The starting design is an 81-residue minibinder with three helices, modelled against a DUF995 domain-containing protein from Rhodovulum. Nothing here was measured: structures and outcomes alike are computed predictions.

Target: MILFVLAGCVDHTSSGAARGDAKFLSGDEILTKVIDQPLSTNVPSVWVFRSDGVEYSVGTKGHHWAAKGRWWLDGDVLCWQGVNNLLKTGRESGQILVTEITPYGPRCSRVVETPGGFEMTRTAKASSMQNWGLRKIDSMPAEPAVVVSQAEN

Starting binder: SIEELREDLERDIEWILDQVEAGNFDDDSLDISGYSPEVQDFLNYLMSFVYMALQNGKDANVDYIRSRLYEFMDEFLEEIA

Here is the predicted structure of the unmutated complex.
Amino acid sequence: MILFVLAGCVDHTSSGAARGDAKFLSGDEILTKVIDQPLSTNVPSVWVFRSDGVEYSVGTKGHHWAAKGRWWLDGDVLCWQGVNNLLKTGRESGQILVTEITPYGPRCSRVVETPGGFEMTRTAKASSMQNWGLRKIDSMPAEPAVVVSQAEN
Amino acid sequence: SIEELREDLERDIEWILDQVEAGNFDDDSLDISGYSPEVQDFLNYLMSFVYMALQNGKDANVDYIRSRLYEFMDEFLEEIA
């Protein structure tokens, strides 16, 4: 009797019929599953939320950006804020130049668990790039060596 | 020739701006594989700038982005001339 009701709900959910159901992570699940897990994004980059409160990302597929900032939890909501740098290699010297500096955030999102990764959902401050597909990867990207935080300098 | 490259790059820039204006910008929508590696790197730089300009959730200022992309193109073409 009781098992049929629970099994029915579980079977309906687990039978593959409800692959679209959102699995929002709690704050504890974000700490366990997302923090220190390197992620690949479909805005071509790798992204890390490191356990010491630093977040960083580096462009992939030849893209010229590097970003660094801080993250925090507000209950079950992951928030982050930082600075993005556009980088250029000097033709004559090969030196890395910071050509643009763009602050971002605070941005906040709940985290949805998906097969093989996560999705961040829109908050009230969401923009045209509001939904991220995040895929777990095995390789930990190096923290970018050059991220300048002061635009007016 | 530099003139032929400029025409090709201007065409690509206007394509990018059309995608930004339509809310459809994705770097995979532009096939750059026919260019030299140096020009491909430059186009990746342009597209990186577009992603950064869009990241704060504001409506894209297409006129601002256009001005900056053309400025970068002029600088690039000067460097390789």

Helix 2 lies across the target's strands, with binder Y45, F49 and M52 gathered around target L86, and binder D41 and S48 hydrogen-bonding to target H64. The preceding loop brings binder D27 and D28 up to target K61. From helix 3, binder R68 and E79 form salt bridges with target E100 and K88, respectively. Each step mutates the parent sequence, meaning the best design so far.

## Step 1: D27Y, Y45W, I80V

Binder D27 touches target P44, K61 and H63. Binder Y45 rests against target H64, L86 and K88 and hydrogen-bonds to T99, while binder I80 grazes target R91. Together, the mutations are predicted to diminish binding sharply. The model cannot place this variant reliably, so no single mutation can be blamed.

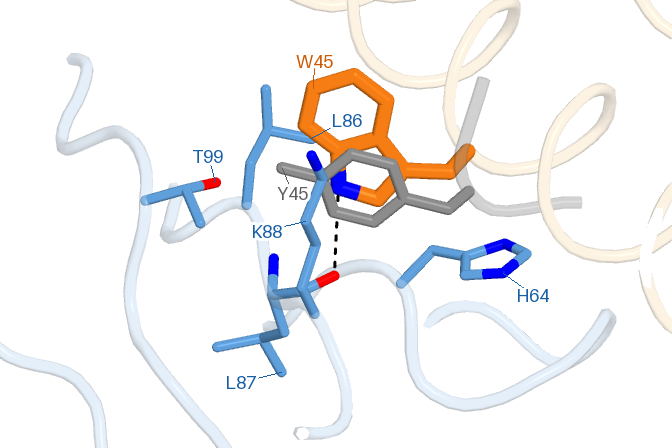
Y45W beside target H64, L86, K88 and T99, with the old side chain gray, the new one orange and the target blue. These views use one predicted model apiece and draw its polar contacts as dashes; the text follows the consensus of the predictions, so the two can differ.

## Step 2: Y45L, S48L

Leucines replace binder Y45 and S48, the serine being hydrogen-bonded to target H63 and the H64 backbone. The pair is expected to reduce affinity greatly. No dependable binding mode emerges, perhaps because leucine cannot supply the hydrogen bonds of either hydroxyl.

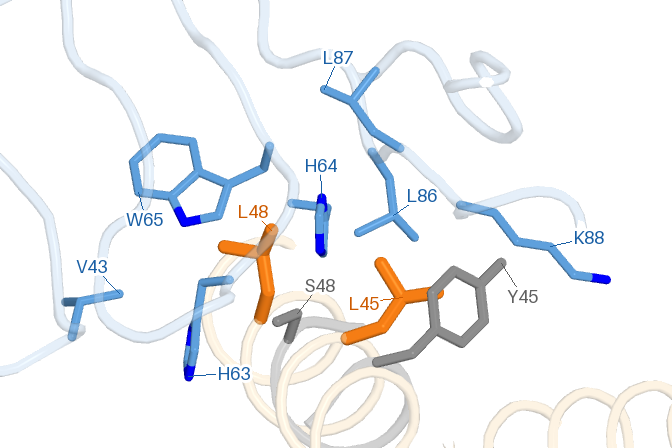
S48L and Y45L with target H63, H64, W65 and L86.

## Step 3: E38D, Q55H, E79I

Binder E38 and E79 pair with target R91 and K88, and binder Q55 contacts target T102, Y104 and R107. By the model, this variant is far less likely to bind. Its placement is uncertain. Losing the charge at binder position 79 could contribute, but that mutation is not isolated.

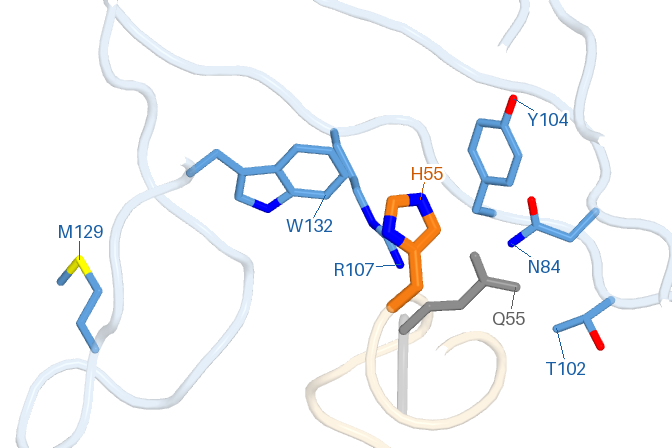
Q55H among target N84, T102, Y104, R107 and W132.

## Step 4: L17V

Binder L17, in helix 1, has no consistent contact with the target. Predicted binding is essentially unchanged, and the parent sequence stays. Valine makes no regular contact either, which probably explains the indifference.

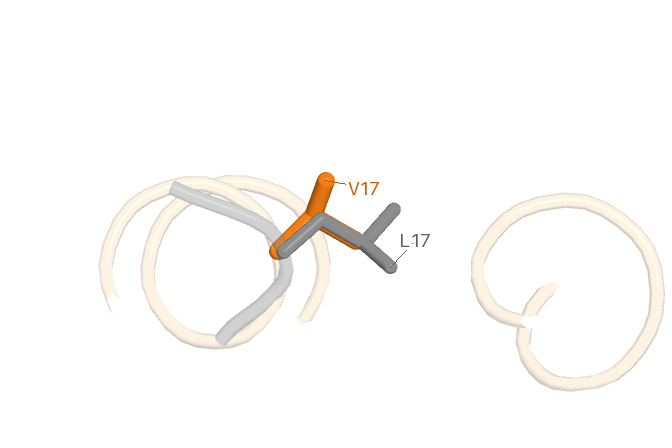
L17V, with no target residue near enough to draw.

## Step 5: Y45A, F49Y, L54M

Binder Y45 and F49 share target L86, the phenylalanine also meeting target E100, while binder L54 only brushes target M129. The combination is predicted to diminish binding severely, and the model finds no convincing arrangement. Removing the Y45 ring is a plausible cause, though the other mutations may contribute.

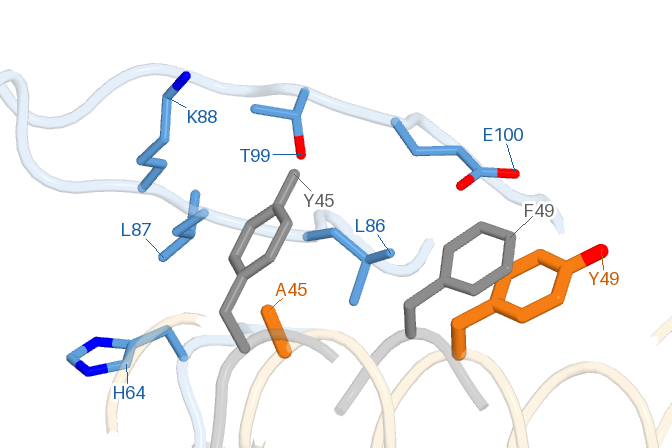
Y45A and F49Y near target H64, L86, T99 and E100.

## Step 6: Y45K

Here binder Y45 changes alone, at its site among target H64, L86, K88 and T99. Lysine is expected to reduce affinity drastically, and again the binder has no reliable placement. A flexible cation is probably a poor substitute for a ring, especially beside target K88.

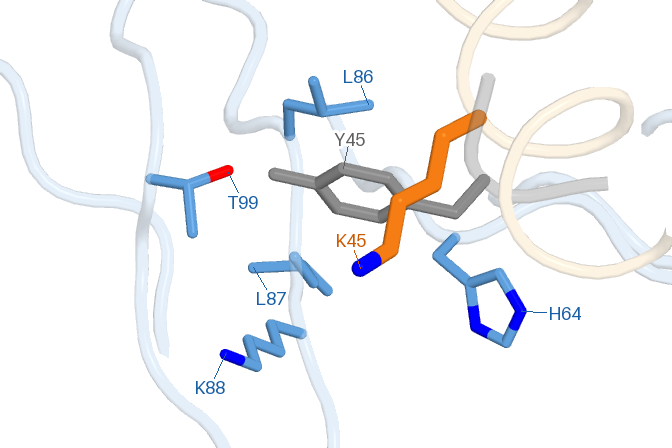
Y45K with target H64, L86, L87, K88 and T99.

## Step 7: N44D

Binder N44 sits against G62 in a target loop. With aspartate there, the model makes binding less likely. D44 gains a salt bridge to target K61, but binder D28 loses its own, and binder D27 lets go of target H63. The new acid may simply compete for a lysine that already had partners.

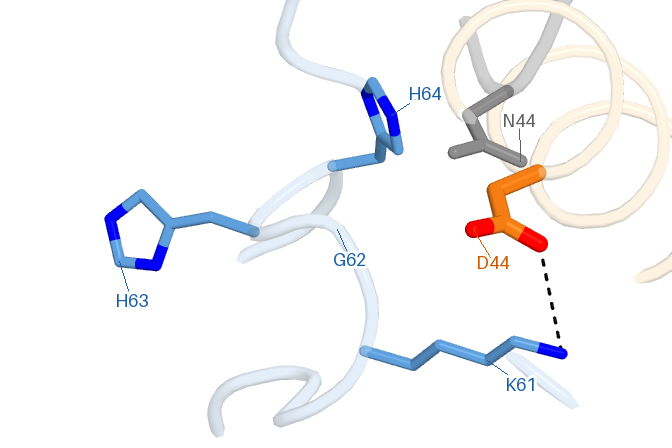
N44D beside target K61, G62, H63 and H64.

## Step 8: N44Y

The same binder asparagine, touching only target G62, becomes tyrosine. This is predicted to boost binding, and N44Y enters the parent sequence. The ring spreads over target K61, G62 and H63, probably covering more of that surface without adding a competing charge.

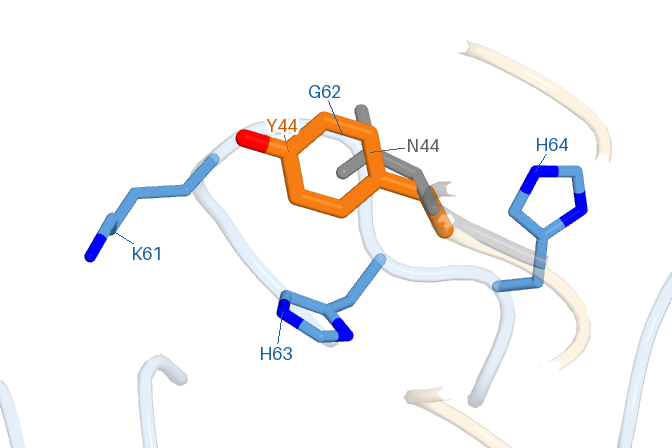
N44Y alongside target K61, G62, H63 and H64.

## Step 9: D27F

Binder D27 forms a salt bridge with target K61 and a hydrogen bond with H63. Phenylalanine is expected to reduce affinity, so the parent sequence stands. F27 finds no lasting contact, binder Y44 loses target H63, and binder S48 loses its hydrogen bonds to target H63 and H64. In this background, the aspartate seems to steady its neighbours.

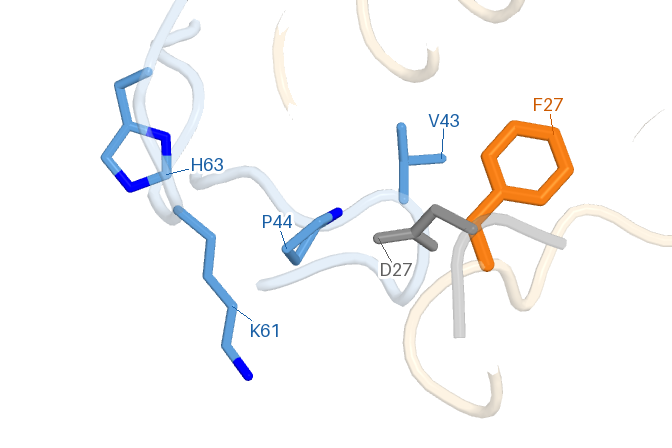
D27F near target V43, P44, K61 and H63.

## Step 10: Y44R, Y45H, F49Y

Binder Y44 covers target K61 through H63, while binder Y45 and F49 flank target L86. The model rates the variant much less likely to bind. Binder R44 reaches only target G62, and binder H45 still bonds to target T99 but leaves H64. Binder D41 and S48 also lose their hydrogen bonds to that target histidine, while Y49 keeps its partners. A loosened hold on target H64 may explain the drop.

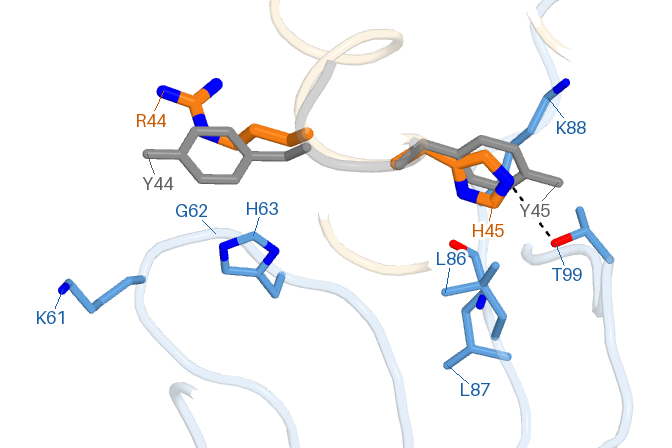
Y45H and Y44R with target K61, G62, H63, L86 and T99.

## Step 11: Q55N, F72K

In the parent sequence, binder Q55 hydrogen-bonds to target N84, touches W132 and uses its backbone to bond with R107. Binder F72 leans on target E100. The pair is expected to enhance affinity, and both are carried forward. N55 trades the target N84 bond for an additional one to R107, and K72 forms a salt bridge with target E100, although binder Y44 slips off target K61. Either new polar pairing could account for the gain.

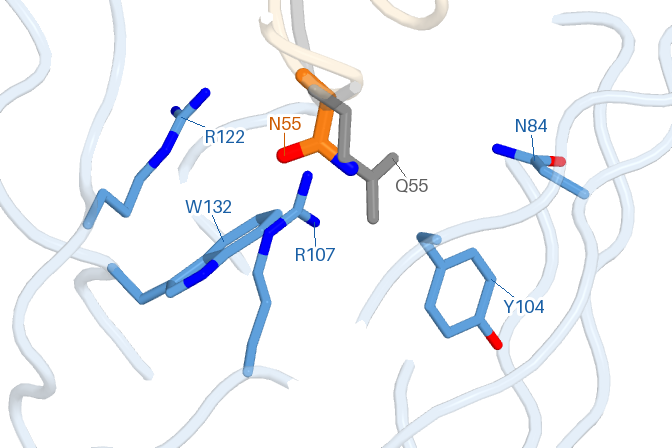
Q55N among target N84, Y104, R107 and W132.

## Step 12: D26E, D27F, M52I

Binder D26 has no regular partner, D27 holds target K61 and H63, and binder M52 lies against target W65, N84, N85 and L86. These mutations are predicted to boost binding, and all three join the parent sequence.

Binder I52 gives up target N85 and reaches T102, while binder E26 merely skims target S128. F27 now settles against target V43, P44 and K61, and binder Y44 shifts from target G62 and H63 to K61. Since D27F alone was unfavorable, its fit seems to depend on the surrounding sequence, and the credit cannot be divided.

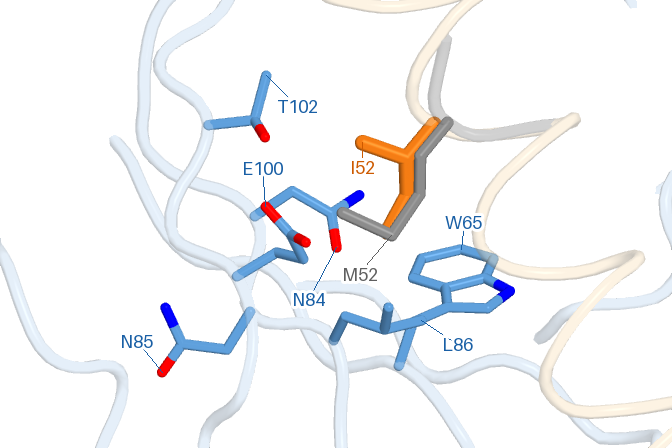
M52I beside target W65, N84, L86 and T102.

## Step 13: I52K, N56S

Binder I52 nestles among target W65, N84, L86 and T102, and binder N56 also meets T102. A large reduction in affinity is expected. K52 keeps only target W65 and N84, S56 makes glancing contacts, and binder F27 loses target V43. A charge in this partly hydrophobic site is probably costly, though the shorter serine may matter too.

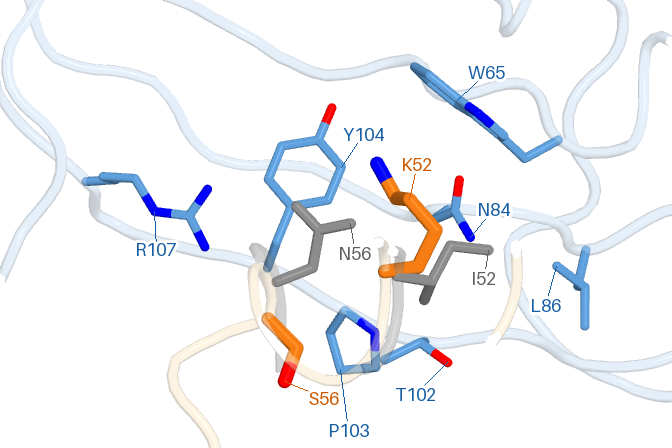
I52K and N56S with target W65, N84, L86, T102 and R107.

## Step 14: Y45M

Binder Y45 spans target H64, L86, L87 and K88 and bonds to T99. Methionine is predicted to diminish binding heavily. It retains only target H64 and L86, suggesting that hydrophobicity alone cannot replace tyrosine's broad ring and hydroxyl.

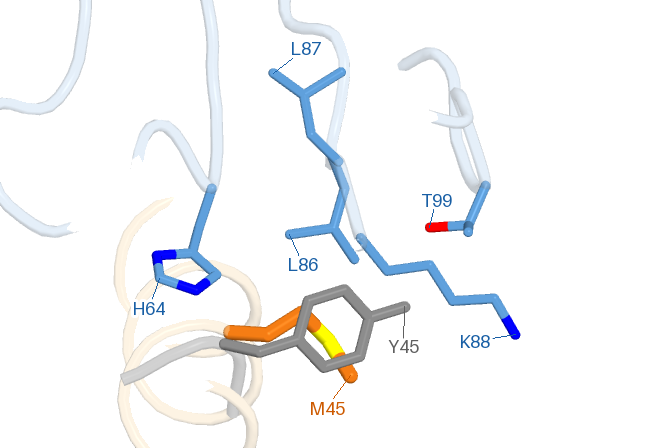
Y45M among target H64, L86, L87, K88 and T99.

## Step 15: K72D

Binder K72 is paired with target E100. Reversing its charge leaves the design less likely to bind, by the model. D72 has no persistent contact, as one would expect of an acid facing another acid, which suggests the salt bridge is useful.

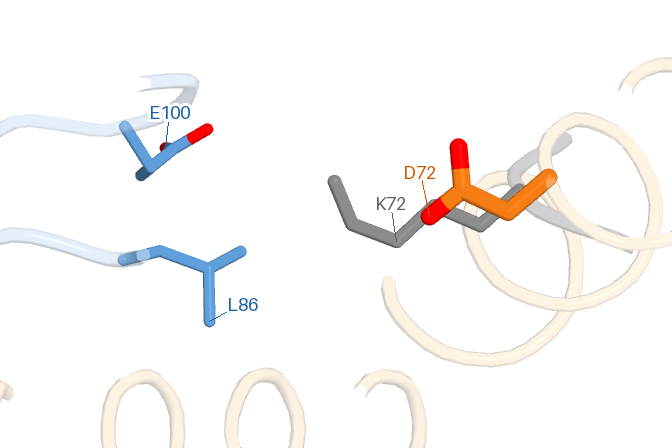
K72D near target L86 and E100.

## Step 16: E38D

Binder E38 forms a salt bridge with target R91. Expected affinity holds about level, and the parent sequence keeps glutamate. Aspartate makes the same bridge, so length appears unimportant here. That hints that the other mutations drove the loss in step 3, although the background differs.

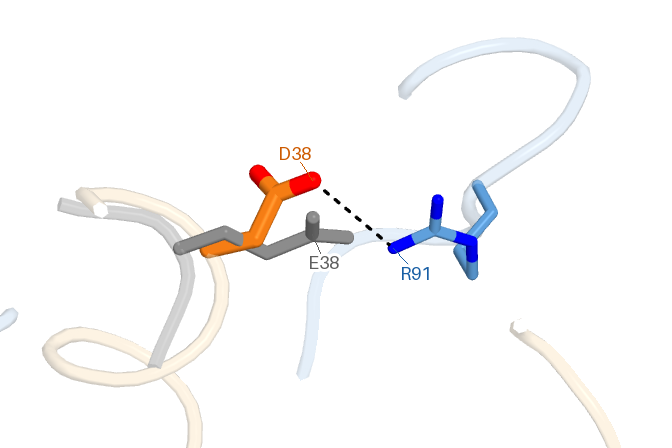
E38D beside target R91.

## Step 17: F25A, D41Y, Y44M

The backbone of binder F25 bonds to target S128, binder D41 bonds to target H64, and binder Y44 rests on target K61. The set is predicted to diminish binding greatly and is not kept. The binder shifts, with Y41 touching target H64 and bonding to T89, and M44 meeting target G62 and H63. Binder S48 gains hydrogen bonds, but A25 and F27 disengage. Losing the loop's hold may outweigh the new contacts.

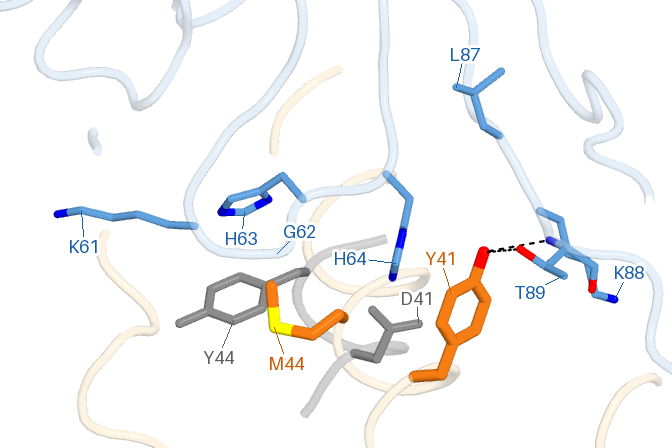
D41Y and Y44M with target K61, G62, H63, H64 and T89.

## The resulting design and what the target favors

The best design comes from step 12 and carries D26E, D27F, N44Y, M52I, Q55N and F72K. By the model, it is far more likely to bind than the start, and its interface is predicted with confidence.

Final binder: SIEELREDLERDIEWILDQVEAGNFEFDSLDISGYSPEVQDFLYYLMSFVYIALNNGKDANVDYIRSRLYEKMDEFLEEIA

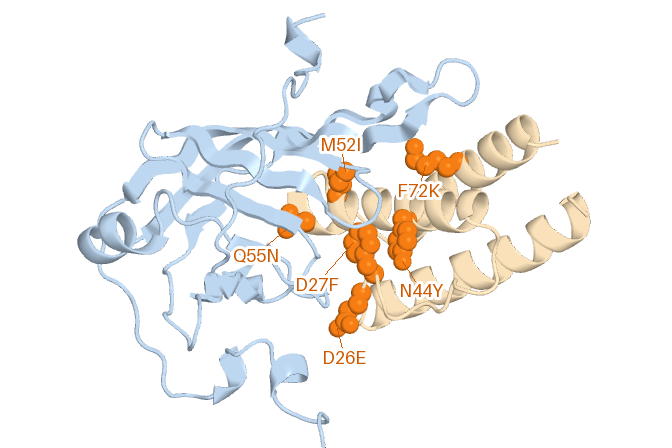
The final complex, with the target pale blue, the binder pale orange and side chains that differ from the start as orange spheres.

The predictions favor a helix anchored by tyrosine at binder position 45, with its ring against target H64 and L86 through K88 and its hydroxyl bonded to T99. Every variant that replaced it fared far worse, including two single mutations. Around it, the best design uses hydrophobic F49, Y51 and I52 to cover target L86, V43 and W65, and keeps binder D41 bonded to target H64. Tyrosine is preferred over asparagine or aspartate at binder position 44, whereas phenylalanine at 27 fits only in some backgrounds.

At the edges, the predictions favor complementary polar groups: binder acids at 28, 38 and 79 facing target K61, R91 and K88, binder bases at 68 and 72 facing target E100, and possibly asparagine at 55 for target R107. They argue against acids at binder positions 44 and 72 and, less certainly because those mutations came in groups, against a charge at 52 or a bulky ring at 41.